Side-chain swaps in a minibinder designed against a Helotiales EthD domain-containing protein

Target sequence: MAPTTVTFLYPVVPVTSKPFNFEYYLATHMPWVQKSWSKFGLQKWEVMKLDPVGGYTTELIMHWESLEAFRKALEEDSVDIMADIPNFSTVSPVQIWGDVVGGN

Starting binder sequence: NGKPLSEEEAIELAKKLRYAAAFIAKEYGVELENFEYELNEGGKLIMEVELIRKGKTVSTLLDSDMSPSEMTAAIMAAAERLLELTQ

In silico complex, binder last:
Amino acid sequence: MAPTTVTFLYPVVPVTSKPFNFEYYLATHMPWVQKSWSKFGLQKWEVMKLDPVGGYTTELIMHWESLEAFRKALEEDSVDIMADIPNFSTVSPVQIWGDVVGGN
Amino acid sequence: NGKPLSEEEAIELAKKLRYAAAFIAKEYGVELENFEYELNEGGKLIMEVELIRKGKTVSTLLDSDMSPSEMTAAIMAAAERLLELTQ
């Protein structure tokens, strides 16, 4: 099974909306995700503060053993993790995934 | 998970499951079309999840006696059936 990346992109929001909460995300949400999903094959994650000219403010990249591993984590332990999103974002992320087909 | 739910607990669970269904659907490349729920007299929450792709739909039933993982597995199975139907 091929290694897989799963990416969540959080869109730019209107200036009247709350901005993405990086402090909560990094201090609370992502440690919870790591604790819960490491056993299913989450190998590494990175969070980026993006230049908003591209239409997005925040990117999470997750490196998984396989897509099947990620889907197992979604099946077994995801409902409460996903319900936490309103605590750091007023919008749902765009979800992108794919097999790694090259790299160094 | 077998215990009777209050109305407030049922609404909270339904909101979590609607969000989870929408999120999982997108992960499979399908969409959540409809989500309905009802709390029966015995405090059992029953939910109907309807997924859509290319104008075709697949539905699955969830209830509060199921574990969270059984609920997500049912949503994933519905998404897979929909993909096979609309390949």

The site comprised a helical stretch of the target from F70 to P86, strand residues V6, F8, Q95 and W97, and loop residues S92 and P93. The 87-residue binder met it with two helices, helix 1 carrying K16, Y19, F23, E27 and Y28, and helix 2 carrying S69, T72, A73 and M76. All structures here were computed, and every effect on binding is a prediction rather than a measurement. Each step altered the binder alone and was compared with the working design, the best obtained up to that point.

The first step was F23->K. The phenylalanine lay against target F8, M82, P93 and Q95, with its backbone hydrogen-bonded to Q95. With this swap, the binder ended up with far worse predicted binding. No reliable pose emerged, probably because burying a charged amine in this largely nonpolar patch was costly. The starting sequence remained the working design.

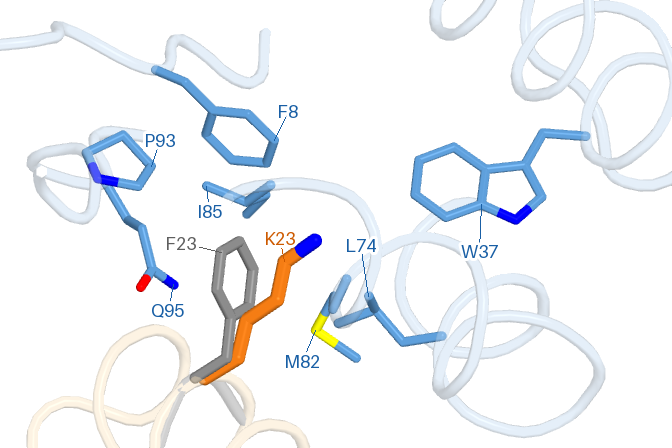
F23->K laid onto the earlier design's pose near target F8, M82, P93 and Q95, with the old side chain gray, the new one orange and target residues blue. Each close-up shows one of several predicted models, with close polar atoms joined by dashes; a bond that most other predictions lack is treated as absent in the text.

The next step, F23->M/T72->S, combined the same site with a helix 2 threonine that touched target E75 and hydrogen-bonded to its backbone. The variant's modeled grip on the target was tighter than before. M23 contacted target M82, I85, S92 and P93 and kept the backbone bond to Q95, while S72 hydrogen-bonded to target S78 and the L74 backbone. A flexible nonpolar chain and a small hydroxyl group may have seated the helices better, although their contributions could not be separated. Both swaps were carried forward.

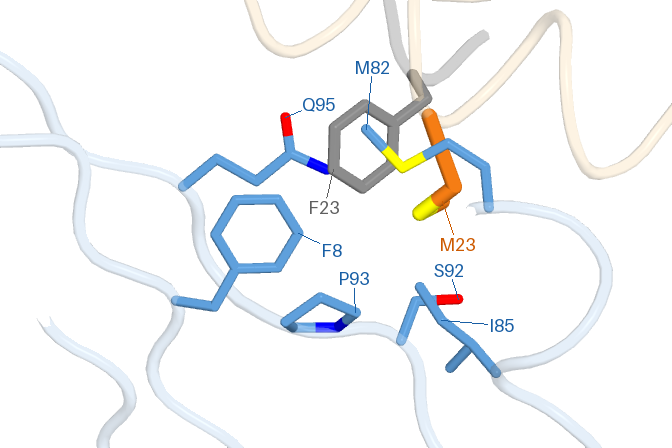
F23->M beside target F8, M82, I85, S92, P93 and Q95.

Y28->W/S72->W replaced a tyrosine resting on target R71 and the serine bonded to target L74 and S78. With both tryptophans installed, the binder was predicted to be far inferior, and its placement became uncertain. An indole at 72 would remove the hydroxyl and probably crowd the target, but either swap could have been responsible. Neither was kept.

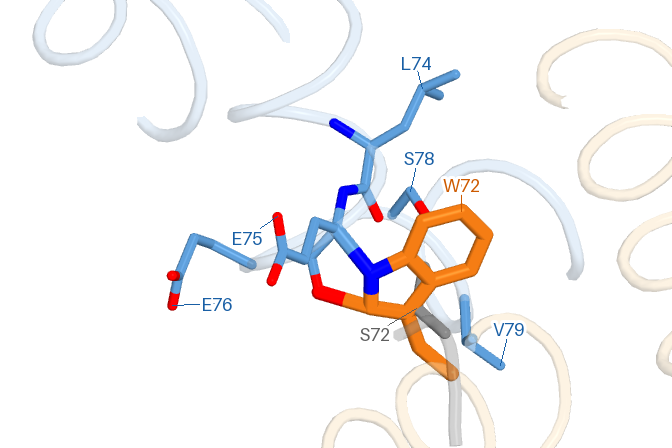
S72->W beside target L74, E75, E76, S78 and V79.

In K16->R/A20->V, the original lysine formed a salt bridge with target D80 and touched A83, and the alanine lay against target V79. The variant's predicted engagement with the target faded sharply. The model offered no dependable complex, and the pair was dropped. Since arginine preserves the positive charge, crowding by the branched valine was the likelier cause, though it was not tested alone.

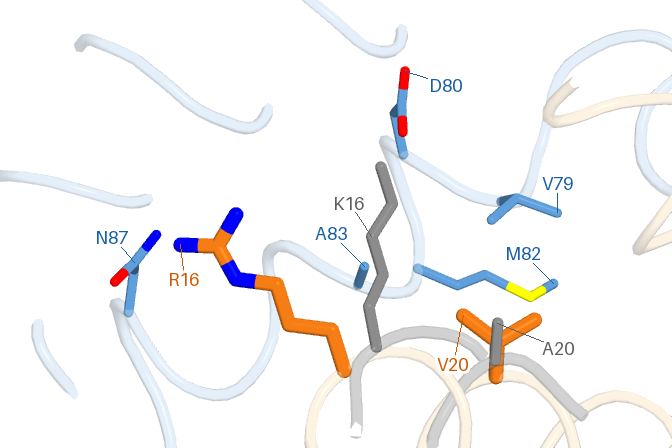
K16->R/A20->V near target V79, D80, M82 and A83.

M76->A shortened a helix 2 side chain that reached target R71, L74 and E75. The binder ended up binding far better in the prediction. A76 touched only E75, but binder I24 now met target S78 and V79, and binder E27 hydrogen-bonded to target Q95 through its side chain instead of its backbone. The long methionine had perhaps kept the rest of the interface from settling. A76 joined M23 and S72 in the working design.

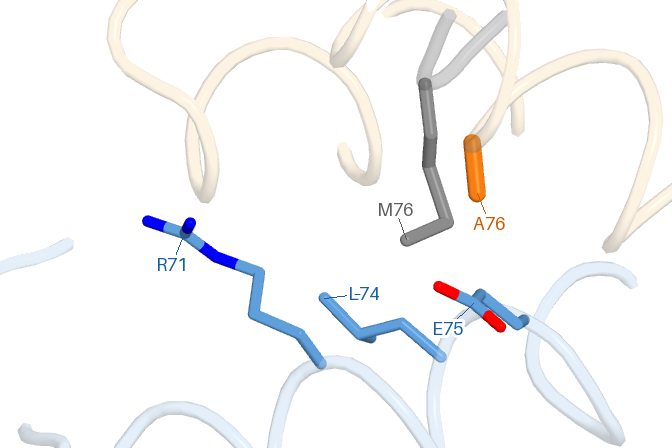
M76->A beside target R71, L74 and E75.

Y19->R/K26->E changed two helix 1 residues. The tyrosine covered target M82, I85 and P86 and hydrogen-bonded to S92, while the lysine leaned on target Q95. The variant's computed grip was far looser than before. R19 kept the S92 bond but lost M82, E26 hydrogen-bonded to Q95, and binder K16 lost its salt bridge to target D80. Arginine may have been a poor substitute for a ring on this nonpolar surface, though E26 could also have contributed. Both were discarded.

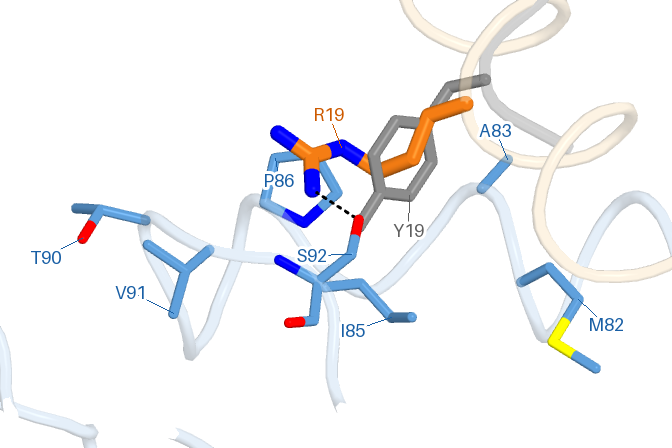
Y19->R near target M82, I85, P86 and S92.

E80->D shortened a helix 2 glutamate that sat near the like-charged target E75. With it installed, the binder was predicted to be about equivalent. D80 of the binder made no consistent contact with the target, suggesting that the nearby charges had cost little. The working design kept E80.

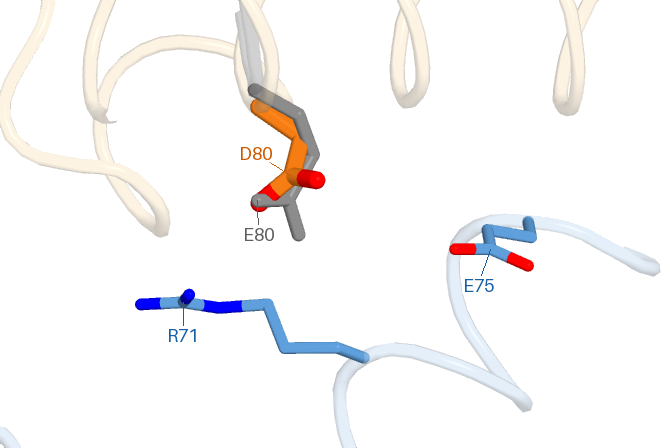
E80->D near target R71 and E75.

E27->D/E80->H altered that glutamate again, along with E27, which lay among target F8, F70, L74 and Q95 and hydrogen-bonded to Q95 and, through its backbone, to R71. The variant's predicted engagement remained roughly steady. D27 kept both bonds and the contacts with F70 and L74 but no longer reached F8, and H80 found no lasting partner. Binder K26 gained a bond to the target P93 backbone, which may have offset the reduced packing. The pair was not adopted.

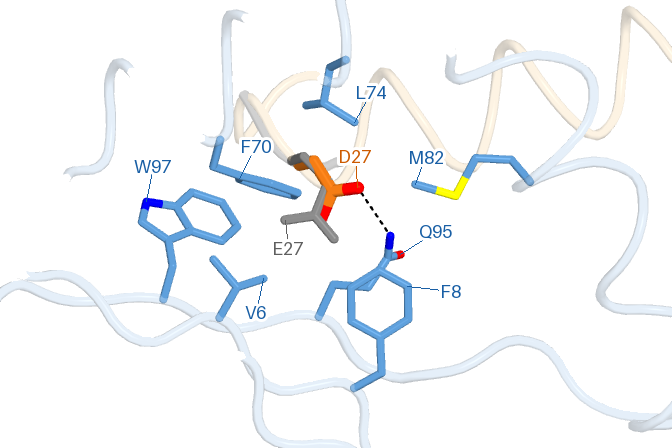
E27->D among target F8, F70, L74, Q95 and W97.

E27->M/S72->V removed two polar groups, the carboxylate bonded to target Q95 and the hydroxyl of S72, a residue now hydrogen-bonded to target S78 and the backbones of S78 and V79. Here the binder ended up with worse predicted binding. M27 extended its packing to target W97, but V72 touched only target E75, and binder I24 lost target S78 and V79. The missing serine bonds plausibly outweighed any gain at 27, and the pair was set aside.

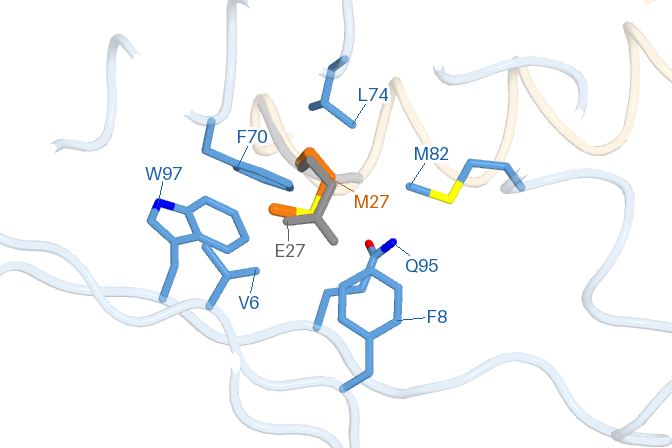
E27->M among target F8, F70, L74, Q95 and W97.

E27->R reversed the charge of the residue nestled against target F8, F70, L74 and Q95. The variant's grip was predicted to be far looser, and no credible pose was found. A large cation was probably hard to accommodate in a mostly nonpolar pocket with target R71 nearby. The swap was rejected.

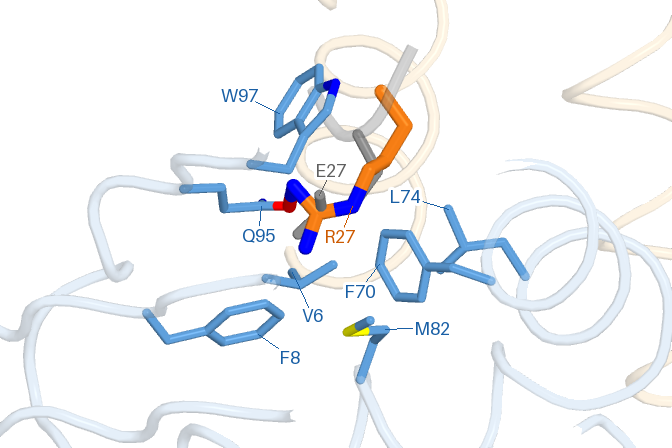
E27->R among target F8, F70, L74, Q95 and W97.

K26->P/E27->D changed adjacent helix 1 residues, both in contact with target Q95. With these installed, the binder proved about equivalent in the model. P26 only grazed target W97, and D27 retained target F70, L74 and its backbone bond to R71 but lost Q95. Proline usually strains a helix, yet new contacts from binder M23, I24 and Y28 to target P93, M82 and R71, respectively, may have compensated. The working design was unchanged.

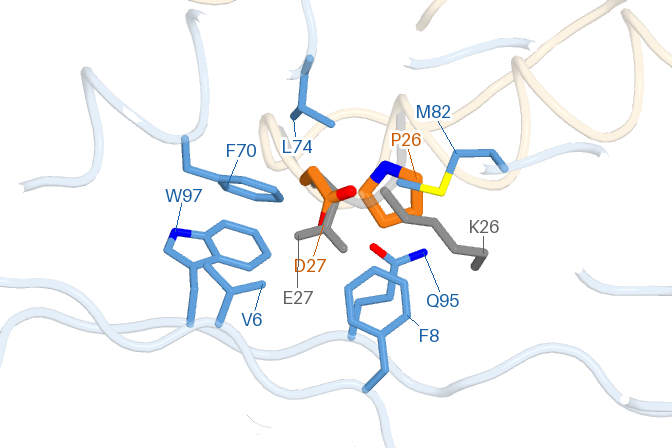
K26->P/E27->D near target F8, F70, L74, Q95 and W97.

Y28->Q replaced the ring lying across target R71 and L74. The variant's predicted engagement fell steeply, leaving no trustworthy pose. A flat aromatic face can cover both an arginine and a leucine, which a flexible polar amide probably could not do. Y28 was retained.

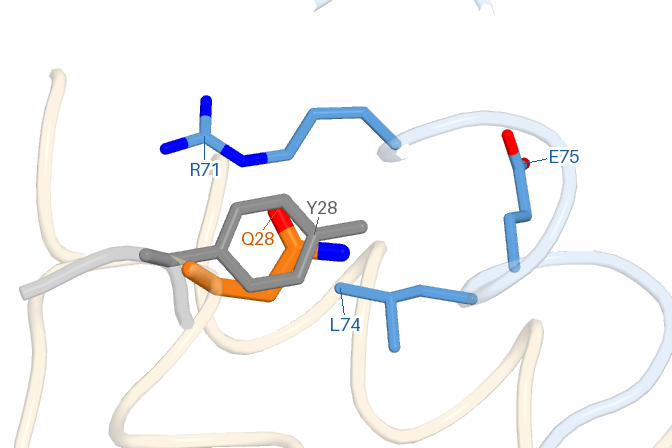
Y28->Q beside target R71, L74 and E75.

P68->A changed a helix 2 proline that touched target D80. The binder ended up with about the same predicted binding as before. A68 merely brushed target V79 and D80, and binder K16 packed less against D80 while keeping the salt bridge. The proline contact thus appeared to matter little, and the swap was not carried forward.

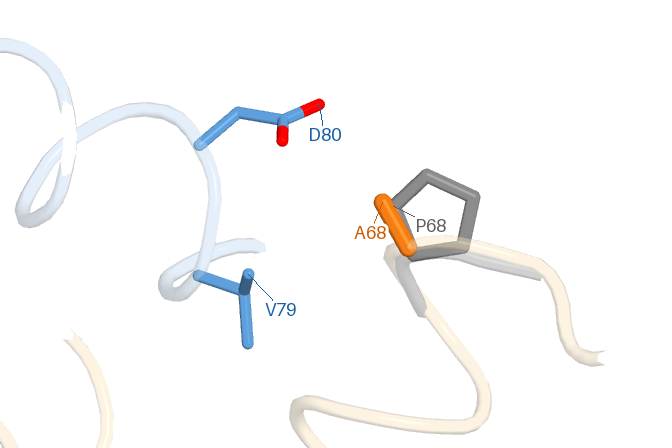
P68->A near target V79 and D80.

L17->T/I24->T altered two helix 1 residues that both touched target V79, with I24 also meeting S78. The variant's modeled grip was much looser, and its position on the target could not be assigned with confidence. Smaller, more polar side chains presumably left V79 poorly covered, although the share of each swap was unknown. Both were dropped.

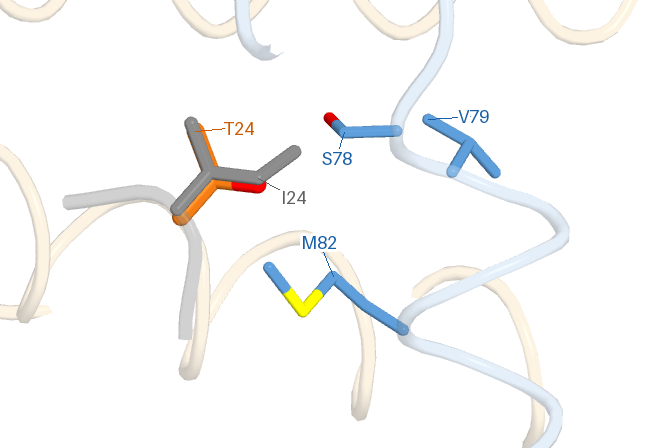
I24->T beside target S78, V79 and M82.

M23->S shortened the side chain that lay on target M82, I85 and S92. With serine installed, the binder was predicted to be far inferior. S23 added a hydrogen bond to target Q95 but packed only on M82. Binder K16 also lost its salt bridge to target D80, and binder L17 left target V79. One new polar bond apparently could not replace the nonpolar bulk, and M23 stayed.

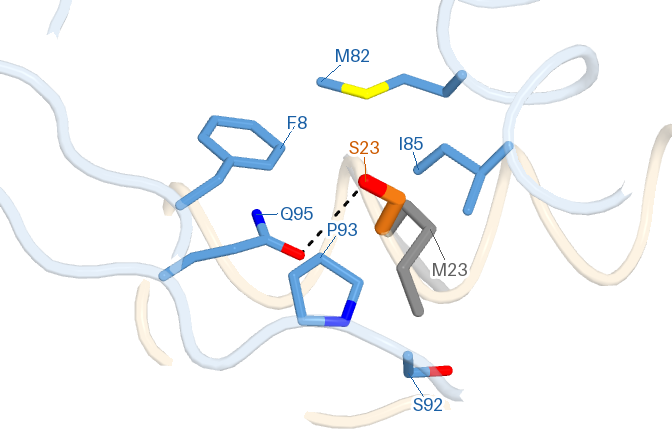
M23->S near target F8, M82, I85, S92, P93 and Q95.

K16->E reversed the charge of the residue that paired with target D80 and touched A83. The variant's computed engagement weakened greatly, and no convincing complex formed. The swap likely turned attraction to D80 into repulsion, and it was not kept.

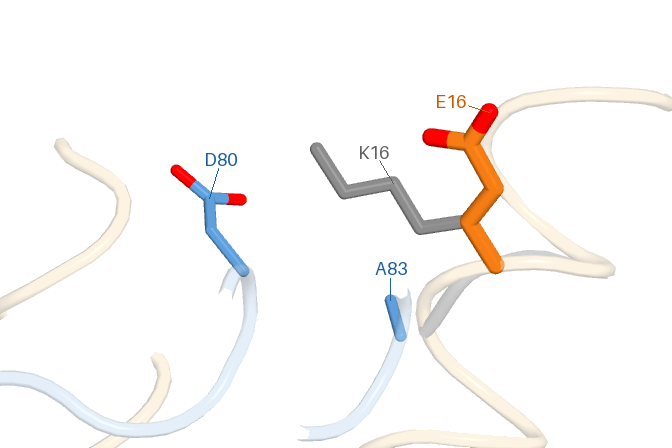
K16->E laid onto the earlier design's pose near target D80 and A83.

M23->S/A76->T again removed the methionine from target M82, I85 and S92, and also enlarged the alanine touching target E75. The binder ended up binding worse in the model, though the loss was smaller than with M23->S alone. S23 again packed only on M82, while T76 reached target L74 as well as E75, and the salt bridge from binder K16 survived. Threonine may therefore have softened the loss in this background. Neither swap was adopted.

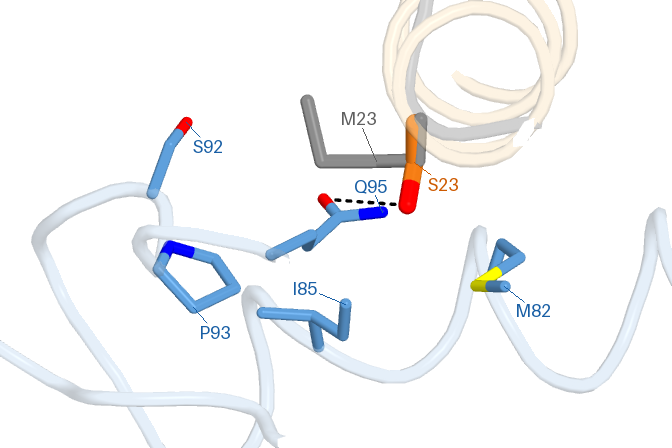
M23->S near target M82, I85, S92, P93 and Q95.

A20->I/E80->Y enlarged the alanine facing target V79 and the glutamate near target E75. The variant's predicted grip was far looser than before. I20 touched target V79, M82 and A83, whereas Y80 only skimmed target R71, K72 and E75. Binder K16 lost its salt bridge to target D80, and binder L17 lost V79. Given the earlier tolerance at position 80 and the result with V20, isoleucine probably wedged helix 1 out of place. The pair was discarded.

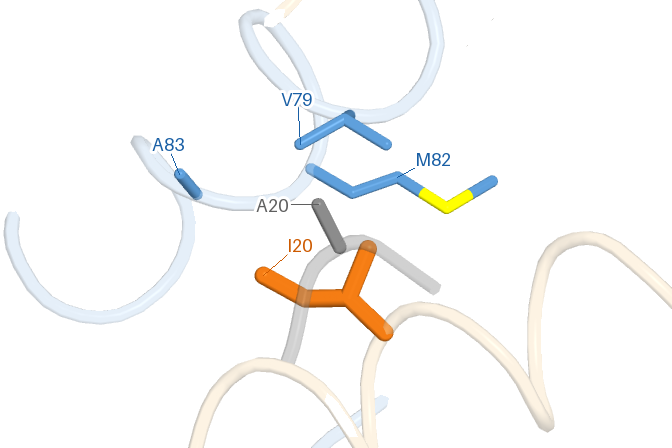
A20->I beside target V79, M82 and A83.

K16->R/E27->L changed the lysine paired with target D80 and the glutamate lying among target F8, F70, L74 and Q95. With both installed, the binder was predicted to be superior. R16 maintained the salt bridge and the contact with target A83. L27 gave up the hydrogen bond to Q95 but kept the packing and the backbone bond to target R71, and also reached target W97. Leucine plausibly suited this aromatic pocket better than a carboxylate, although neither swap was isolated. The result also pointed to V20 as the problem in the earlier R16 variant. Both swaps were carried forward.

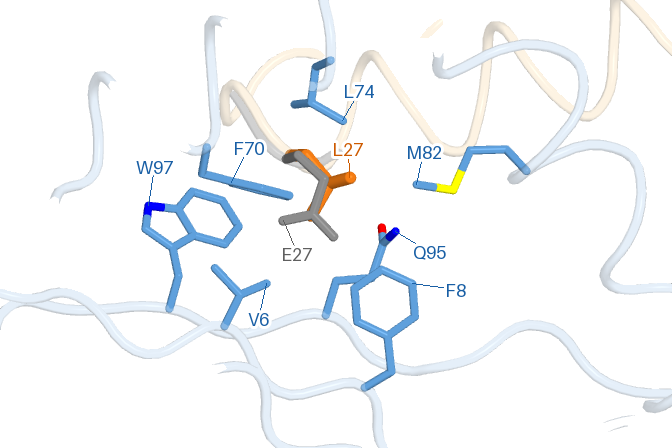
E27->L among target F8, F70, L74, Q95 and W97.

The best design overall therefore carried K16->R/F23->M/E27->L/T72->S/M76->A. It had a confidently modeled interface and was predicted to bind far better than the starting design.

Final binder sequence: NGKPLSEEEAIELAKRLRYAAAMIAKLYGVELENFEYELNEGGKLIMEVELIRKGKTVSTLLDSDMSPSEMSAAIAAAAERLLELTQ

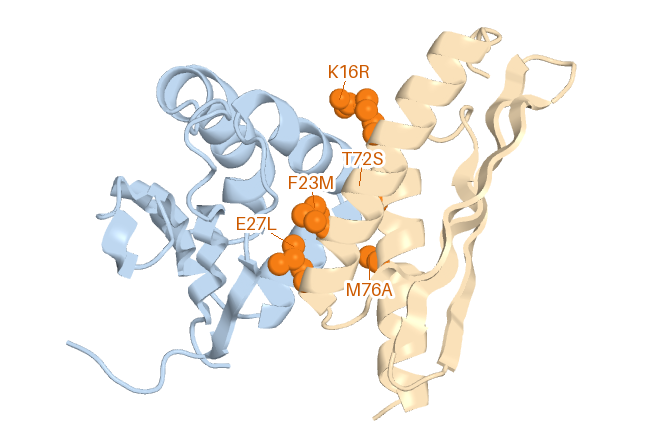
The whole final complex, with the target pale blue, the binder pale orange and side chains that differ from the start shown as orange spheres.

Taken together, the predictions favored a largely nonpolar face on binder helix 1, with lysine or arginine at 16 to pair with target D80. They favored a sizeable nonpolar residue at 23, such as methionine, over target M82 and I85, and tyrosines at 19 and 28 against target M82/I85/P86 and R71/L74, respectively. Binder L17, A20 and I24 covered target V79, and position 20 appeared to need a small side chain. At 27, leucine filled the pocket of target F8, F70, L74 and W97 in the best design, although acidic residues were tolerated. On helix 2, the predictions favored small residues, with serine at 72 to hydrogen-bond around target S78 and alanine rather than methionine at 76. Positions 68 and 80 appeared to contribute little.

The predictions argued against a negative charge at 16, lysine or serine at 23, arginine at 27 and glutamine at 28. On the weaker evidence of paired swaps, they also disfavored branched bulk at 20, arginine at 19, threonines at 17 and 24, and loss of the hydroxyl at 72.